# Side-chain edits in a minibinder against restriction endonuclease subunit S

Target, a bacterial restriction endonuclease subunit S: MNKMKKVPEIRFKEFAEDWENTDASIIFKTYFDKNHPDLPVLSASQEYGMIIREDVGFKVQHNKENEAGYKRVLPGQFVIHLRSFQGGFAHSDVEGITSPAYTIIEFRDKSQQDDIFWKYVLTSKEFIKRLETVTYGIRDGRSISFEDFSELGFNVPDIKEQRKIGKTLTVIDTLIRKLEQKLEKLRNIKQSLLNLMFVSVNRGGTLH

Starting minibinder, 76 residues: MSEEVSPKEFREFLARLPEEVEELLDKFEEYLFEGAKELLKKFRDALLAFLSGEGTPEEVMEAYREIVEEVERREQ

Here is the predicted structure of the unmutated complex.
Amino acid sequence: MNKMKKVPEIRFKEFAEDWENTDASIIFKTYFDKNHPDLPVLSASQEYGMIIREDVGFKVQHNKENEAGYKRVLPGQFVIHLRSFQGGFAHSDVEGITSPAYTIIEFRDKSQQDDIFWKYVLTSKEFIKRLETVTYGIRDGRSISFEDFSELGFNVPDIKEQRKIGKTLTVIDTLIRKLEQKLEKLRNIKQSLLNLMFVSVNRGGTLH
Amino acid sequence: MSEEVSPKEFREFLARLPEEVEELLDKFEEYLFEGAKELLKKFRDALLAFLSGEGTPEEVMEAYREIVEEVERREQ
């Protein structure tokens, strides 16, 4: 089969628009801000990213001096936390403060990066596997360093494509959740019907 | 079989993907079988592997093709 070759200027233009493997250091930088003890304390959740800690309000209010040293997190930022080897980096869509032991990162150019797209990439199984490879031998439970992360490469589309991919991933994950819920409901209905059939068989000898 | 995917082909695929995925997955939801979840996860994981620098556009499009083929088989 003969492949139709594109003319050189068309191929060159398409290559210039190609997805390029781009180091994280070009996309992200660290963010540091403290002395915001009145902001809510955030915890890192594997499923939801950074969430407001609901069950320790008494403790949070009592520890305002310690919380002055906590790091501010802004919406759209990501947090490298102690469990990042297990769940990746935590996206935040809320403002708050978190452990000074964590590393807060943000986009160098917010106009060129979509935080929902990156939420999916930075929590993916494939990304987590790469973190393990880069940090092989680290066992102390501390956060992954920005320097280790910063050397990783990513195939990064432009902002418009990032938004479309982020939407697609959201639709896929929503549908997976719906299917799981429907399957669980059907399993529960099946079990209930089997239980009722078993009870009905056992009662078939009822004398009235 | 060179299954090489040009950057333009992949970009056009991604541009259509939100609408095509919604239509295709509505059919998956209609069929409601355990394998549907695994096909969706396989496609999601292939896409994320490519984005994280570990995969290829060819792998993404192959995983998507598996979804399309399964839906087509079940419509017969």
């Amino acid at each position: 089969m003969n492949k139709m070759k594109k003319v050189p200027e068309i191929r060159f233009k398409e290559f210039a628009e190609d997805w390029e493997n781009t180091d994280a250091s070009i996309i992200f930088k660290t963010y540091f801000d403290k002395n915001h003890p009145d902001l809510p304390v955030l915890s890192a959740s594997q499923e939801y990213g950074m969430i407001i800690r609901e069950d320790v309000g008494f403790k949070v209010q009592h520890n305002k001096e310690n919380e002055a040293g906590y790091k501010r997190v802004l919406p759209g930022q990501f947090v490298i936390h102690l469990r990042s080897f297990q769940g990746g980096f935590a996206h935040s869509d809320v403002e708050g403060i978190t452990s000074p032991a964590y590393t807060i990162i943000e986009f160098r150019d917010k106009s060129q990066q979509d935080d929902i797209f990156w939420k999916y990439v930075l929590t993916s199984k494939e990304f987590i596997k790469r973190l393990e490879t880069v940090t092989y031998g680290i066992r102390d439970g501390r956060s992954i360093s920005f320097e280790d992360f910063s050397e990783l490469g990513f195939n990064v589309p432009d902002i418009k494509e990032q938004r479309k991919i982020g939407k697609t991933l959201t639709v896929i994950d929503t549908l997976i959740r719906k299917l799981e819920q429907k399957l669980e409901k059907l399993r529960n209905i099946k079990q209930s019907l089997l239980n009722l059939m078993f009870v009905s068989v056992n009662r078939g000898g009822t004398l009235h | 079989m060179s299954e090489e995917v040009s950057p333009k082909e992949f970009r056009e695929f991604l541009a259509r993907l939100p609408e095509e995925v919604e239509e295709l997955l509505d059919k998956f939801e209609e069929y409601l079988f355990e394998g549907a979840k695994e096909l969706l996860k396989k496609f999601r994981d292939a896409l994320l592997a490519f984005l994280s620098g570990e995969g290829t556009p060819e792998e993404v499009m192959e995983a998507y093709r598996e979804i399309v083929e399964e839906v087509e088989r079940r419509e017969q």

The site ran along a target helix on which Ile165, Leu169, Ile172, Leu175 and Ile176 formed a hydrophobic stripe bordered by charged residues. Beside it lay a patch including target Trp19, Val121, Arg130 and Asn155. The binder's first two helices lay against the stripe, and the end of its second helix reached the patch.

All structures and binding outcomes were computational predictions, and none was measured. Each mutant was made from, and compared with, the best design so far, called the baseline.

## The Asn155 patch and the binder's first helix

The mutant carrying P18K and G53S was a poorer predicted binder. Binder Pro18 had rested on target Lys167, while binder Gly53 had grazed target Asn21, Arg130, Gly153 and Asn155. The mutant could not be placed reliably. Proline and glycine both have unusual backbone preferences, so either replacement may have disturbed the local shape.

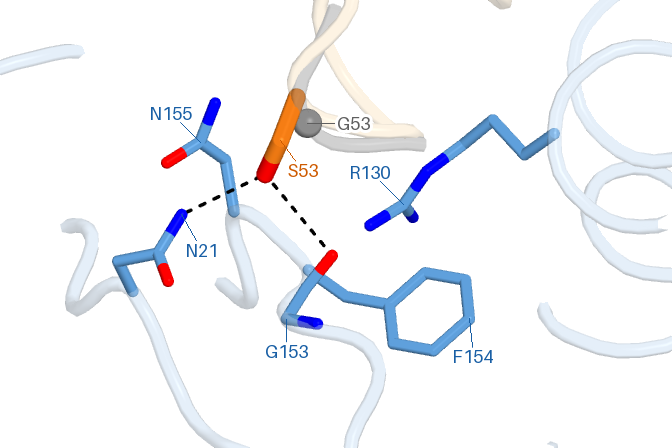
G53S near target Asn21, Arg130 and Asn155, with the old side chain in gray, the new one in orange and target residues in blue. The close-ups each come from a single predicted structure, whose polar contacts are dashed; some don't hold up in repeat predictions, and the text doesn't count them.

R44H with F50N gave a predicted loss. Binder Arg44 had formed a salt bridge with target Asp173, and binder Phe50 had lain against target Trp19 and Asn155. No dependable complex emerged, but the shorter, mostly neutral histidine would probably give up the bridge, and asparagine would offer little nonpolar surface.

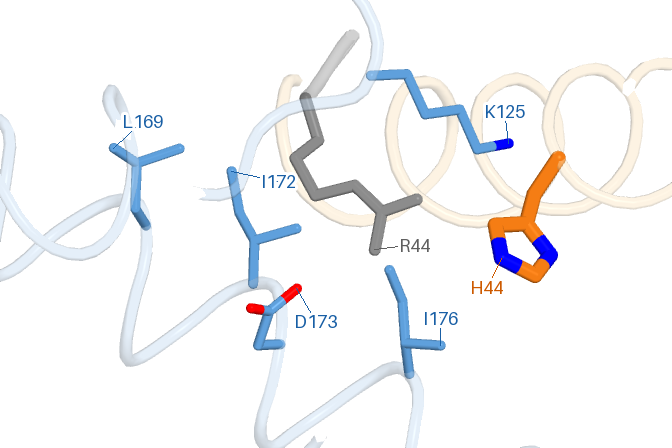
R44H, overlaid on the baseline pose, with target Ile172, Asp173 and Ile176.

F10L and E34D left predicted binding about the same. Neither binder position touched the target consistently before or after, and the starting design remained the baseline.

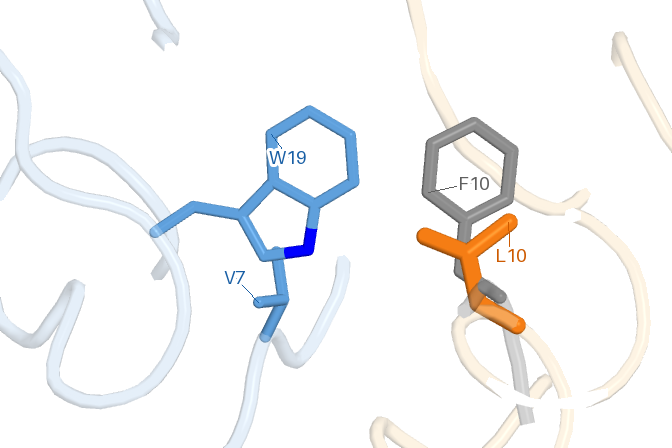
F10L with target Val7 and Trp19.

Pairing L14V with F50N produced a predicted loss. Binder Leu14 had only brushed target Lys164, and the mutant's placement was uncertain. Both mutants with Asn50 had now behaved this way, which cast suspicion on a polar side chain beside target Trp19, although F50N was never tested alone.

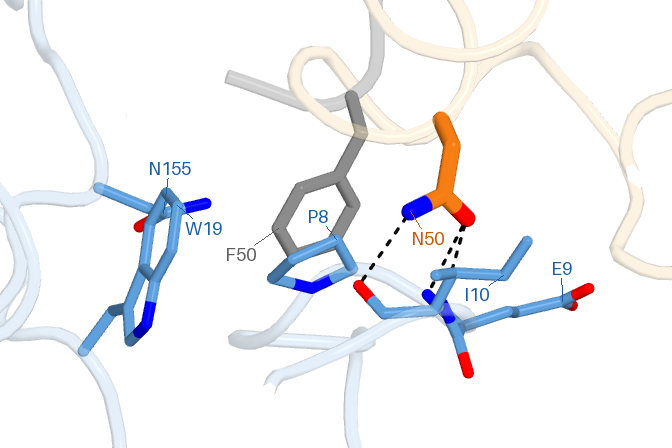
F50N with target Ile10, Trp19 and Asn155.

## The hydrophobic stripe and its charged border

E22L together with L40D made a poorer predicted binder. Binder Glu22 had contacted target Val171, and binder Leu40 had sat on target Leu175 and Ile176. No reliable pose was available to inspect, but the cost of burying a charged aspartate against these hydrophobic residues was a plausible cause.

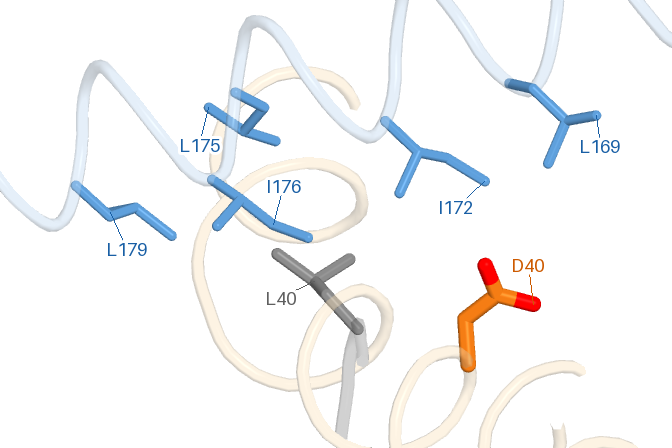
L40D, overlaid on the baseline pose, with target Ile172, Leu175 and Ile176.

V21I and K37V brought a large predicted gain, and this mutant became the baseline. Binder Val21 had scarcely reached the stripe, whereas the larger Ile21 packed against target Thr168 and Ile172. Binder Lys37 had lain on target Ile176 and Glu180, and Val37 met Leu179 and Glu180. The pose shifted, adding contacts from binder Leu25 to target Val171 and binder Glu29 to target Lys178. A closer nonpolar fit probably helped, though the credit could not be divided between the edits.

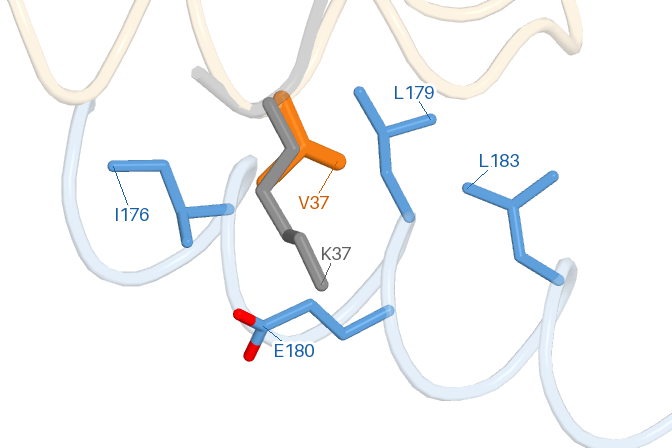
K37V with target Ile176, Leu179 and Glu180.

The E29M and K41E mutant was a far poorer predicted binder. At binder position 29, methionine gave up salt bridges to target Lys178 and Lys182 but added packing on Leu179. Binder Lys41 had touched target Ile176 and paired with Glu180, whereas Glu41 set a negative charge beside that same glutamate. Repulsion and the lost ion pairs may have outweighed the added packing.

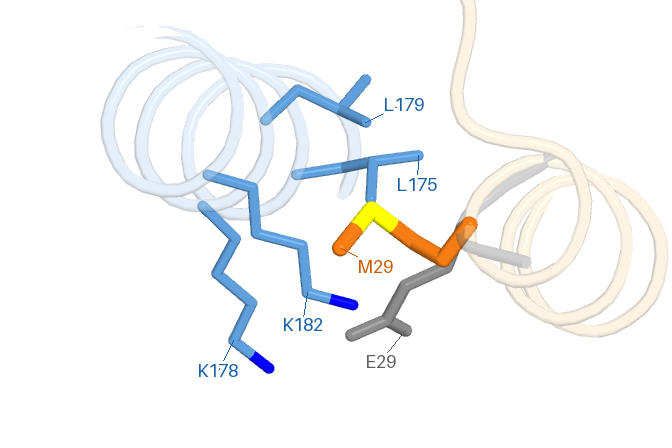
E29M with target Leu175, Lys178, Leu179 and Lys182.

## The binder's second helix and outlying positions

Combining E3Y with F50V made no appreciable difference to predicted binding. Binder position 3 stayed clear of the target. Binder Val50 lost the phenylalanine's contacts with target Trp19 and Asn155, including a backbone hydrogen bond, and only grazed Phe12 and Phe15. The ring thus seemed dispensable in this baseline, at least with a nonpolar replacement.

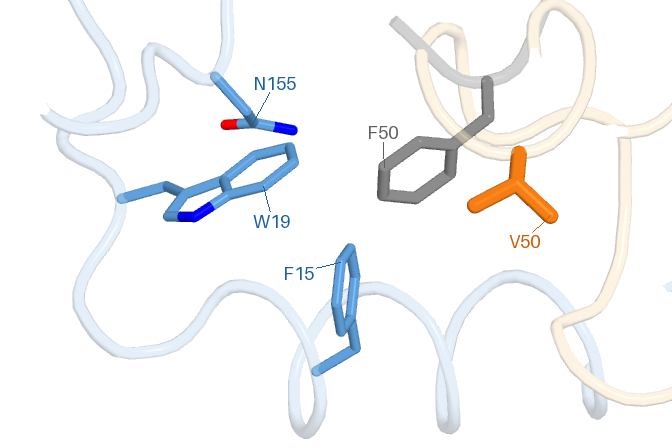
F50V with target Phe15, Trp19 and Asn155.

With E30R and P57M, predicted binding was essentially unchanged. Neither binder position held a steady target contact in either form. Elsewhere, binder Phe10 met target Trp19 and binder Leu14 met target Ile165, without evident benefit, and the edits were not kept.

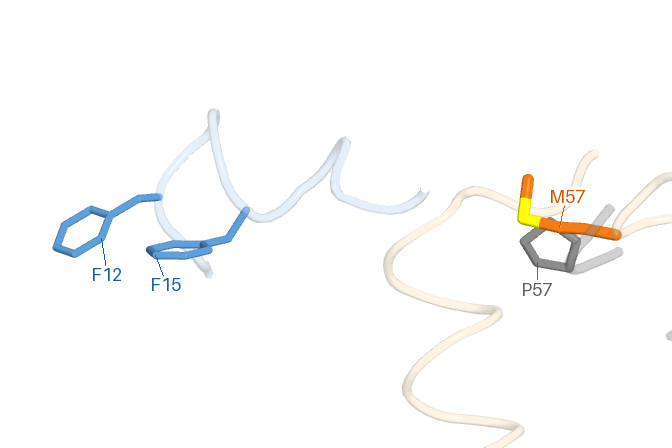
P57M with target Phe12 and Phe15.

R44E plus F50I led to a predicted loss. Binder Glu44 touched target Leu169, but replaced the salt bridge to Asp173 with a close approach of like charges. Binder Ile50 lay on target Phe15 instead of Trp19 and Asn155, and binder Ile21 lost target Ile172. Since valine had been tolerated at position 50, the charge reversal was the likelier cause.

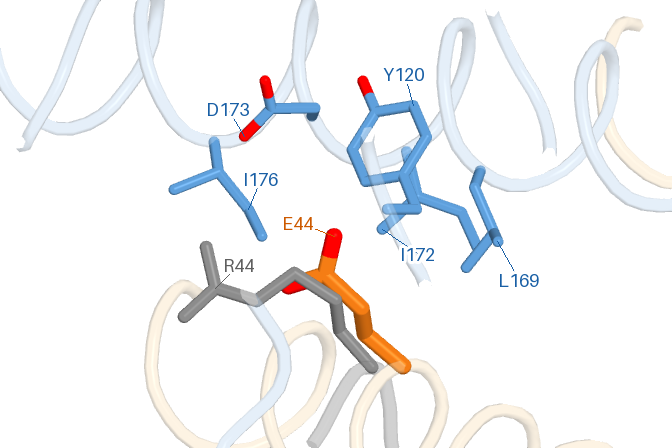
R44E with target Leu169, Asp173 and Ile176.

For L40I with P57L, the result was a large predicted loss. Binder Ile40 kept target Ile176 but lost Leu175, while binder Leu57 gained packing and a backbone hydrogen bond with target Ile10. Contacts from binder Leu25 to target Val171 and binder Glu29 to target Lys178 also loosened. Isoleucine branches closer to the backbone and may have fitted the stripe badly, or the new contact at position 57 may have drawn the binder out of register.

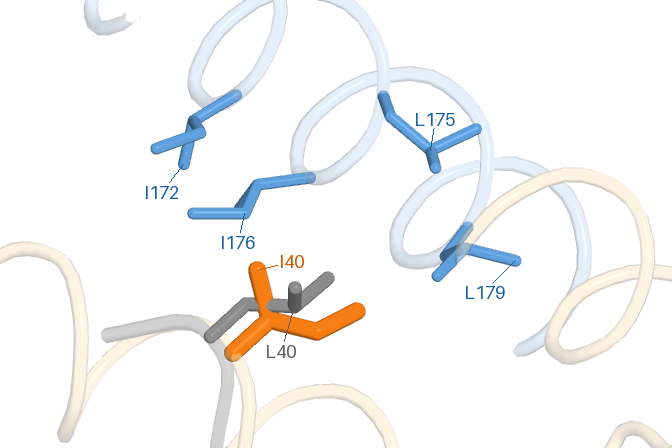
L40I with target Leu175, Ile176 and Leu179.

## The binder's loops and amino-terminal end

F33W and E54D yielded a poorer predicted binder. Binder Trp33 made only glancing contact with target Leu183, where phenylalanine had no steady partner, and binder Asp54 preserved the salt bridge to target Arg130. The contacts did not explain the loss.

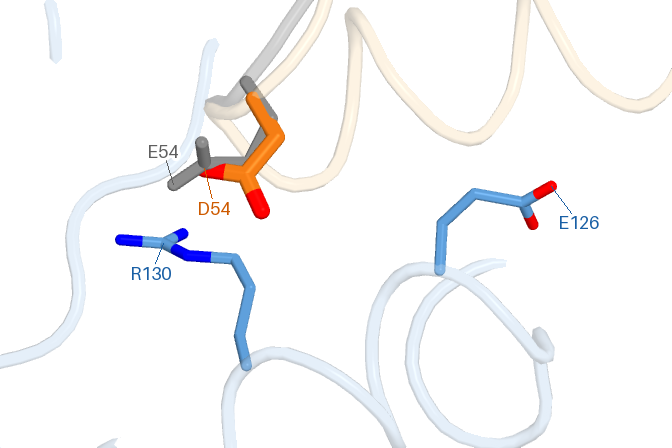
E54D with target Glu126 and Arg130.

S6Y combined with F33R caused a large predicted loss. Neither binder position had a steady target contact before or after, yet the pose shifted and binder Leu25 left target Val171. Both mutants that replaced binder Phe33 had fared worse, so it may have supported the binder's own fold, although each carried a second edit.

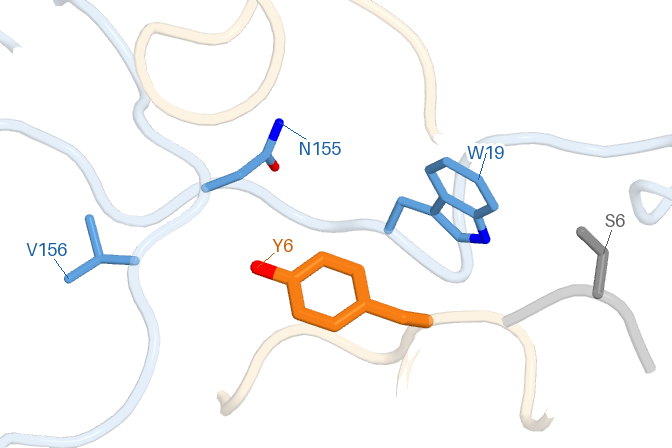
S6Y, with the baseline binder overlaid on the mutant's pose, near target Trp19, Asn155 and Val156.

The P7I and E34Y mutant was about level with the baseline in predicted binding. Binder Ile7 gained a contact with target Trp19, while binder position 34 remained off the interface. Extra packing at this edge apparently added little.

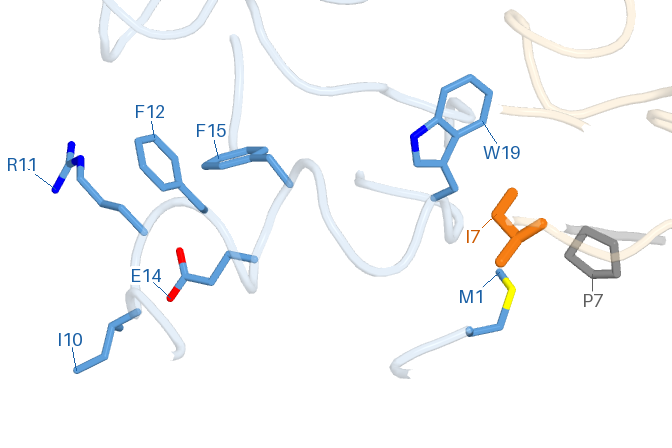
P7I with target Phe12, Phe15 and Trp19.

## The contact faces of the paired helices

R11F with L48A registered a predicted loss. Binder Phe11 packed against target Trp19, which the arginine had only skimmed. Binder Leu48 had nestled among target Tyr120, Ser124 and Leu169, whereas alanine hardly reached the first two and lost the third. The smaller side chain probably left this recess underfilled.

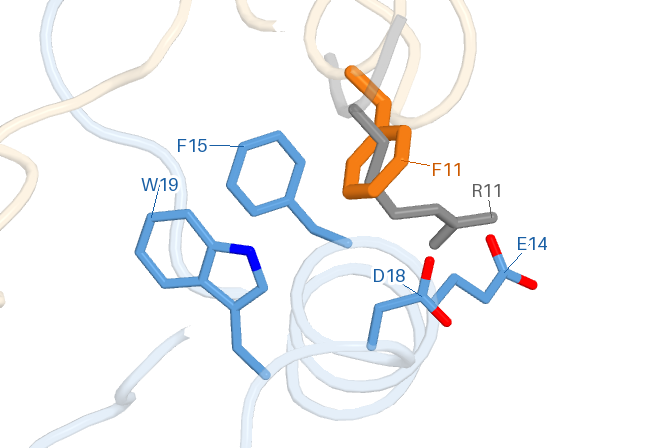
R11F with target Phe15, Asp18 and Trp19.

L25K and E29M made a far better predicted binder, which became the baseline. Binder Leu25 had covered target Val171, Ile172 and Leu175, of which Lys25 kept only Leu175. Binder Met29 traded the glutamate's salt bridges for packing that extended from target Leu175 and Lys178 to Leu179. Binder Ile21 also gained target Val171, and binder Phe28 gained target Leu175 and Leu179, so redistributed hydrophobic packing may explain the gain. E29M had accompanied a large predicted loss with K41E, which showed how much the partner edit mattered.

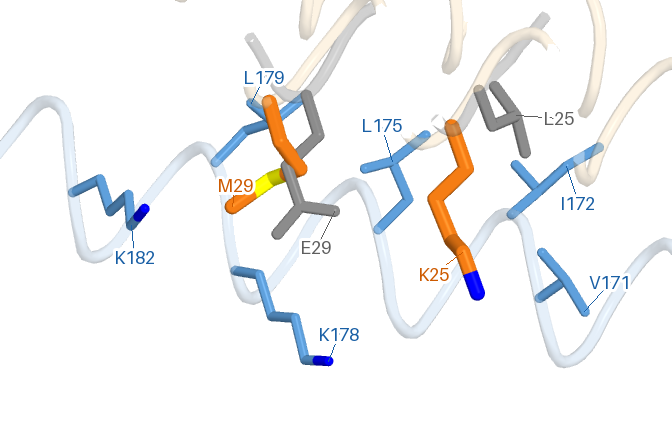
L25K and E29M with target Val171, Leu175, Lys178 and Leu179.

E22G and the reversion M29E had little net effect on predicted binding, and the baseline was retained. Binder Gly22 lost target Val171. Binder Glu29 exchanged the methionine's packing for a salt bridge with target Lys178, whose positive charge now also lay near binder Lys25. Packing and ion pairing may have been comparable options at position 29, which argued against crediting methionine alone for the preceding gain.

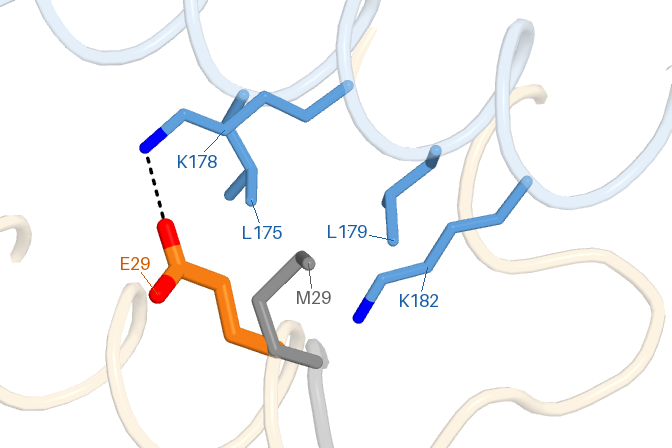
M29E with target Leu175, Lys178 and Leu179.

L14Y alongside L48I resulted in a predicted loss. Binder Tyr14 contacted target Glu161, Lys164 and Ile165 in place of Trp19, and binder Arg11 lost both target Trp19 and its bridge to Glu161. Binder Ile48 kept target Leu169 but lost Tyr120, Val121 and Ser124. As with alanine, poorer filling of that recess was a possible cause, as was the disturbance around Arg11.

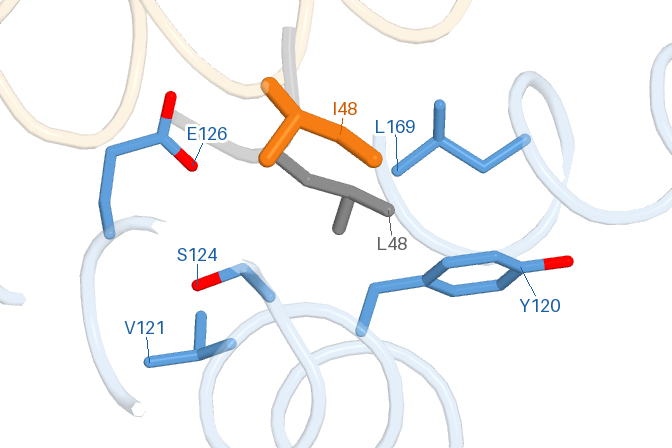
L48I with target Tyr120, Val121, Ser124 and Leu169.

## The whole interface

The best design carried V21I, L25K, E29M and K37V, and was a far better predicted binder than the start, with a confidently modelled interface.

Final sequence: MSEEVSPKEFREFLARLPEEIEELKDKFMEYLFEGAVELLKKFRDALLAFLSGEGTPEEVMEAYREIVEEVERREQ

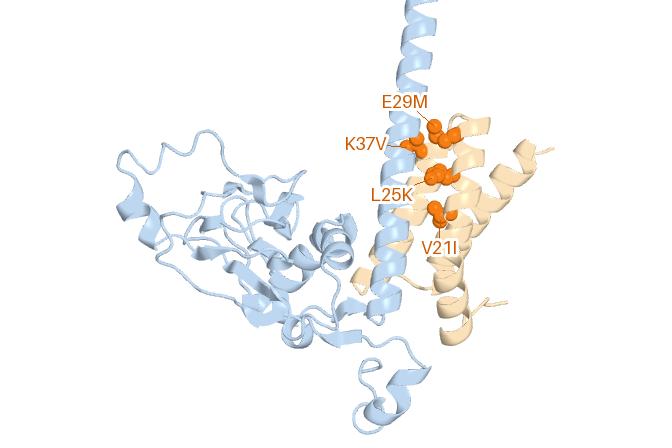
The final complex, with the target in pale blue, the binder in pale orange and side chains that differ from the start as orange spheres.

The predictions favored well-fitted nonpolar cover along the target helix from Thr168 to Leu186, supplied by binder Leu17, Ile21, Phe28, Leu32, Val37, Leu40, Phe43 and Leu47. Shape appeared to matter, since mutants replacing leucine at binder position 40 or 48 fared worse even with isoleucine. Lysine suited binder position 25, and beside it position 29 accepted methionine or glutamate. At the neighbouring patch, the unedited binder Leu51 and Ser52 provided packing and hydrogen bonds involving the backbone.

Around this core, the predictions favored complementary charges: binder Arg11, Lys41 and Arg44 opposite target Glu161, Glu180 and Asp173, and an acidic residue at binder position 54 opposite target Arg130. Because the edits came in pairs, the cautions remained inferences. They weighed against acidic residues at binder positions 40, 41 and 44, asparagine at 50, replacement of Phe33, and peripheral contacts gained at the expense of the central stripe.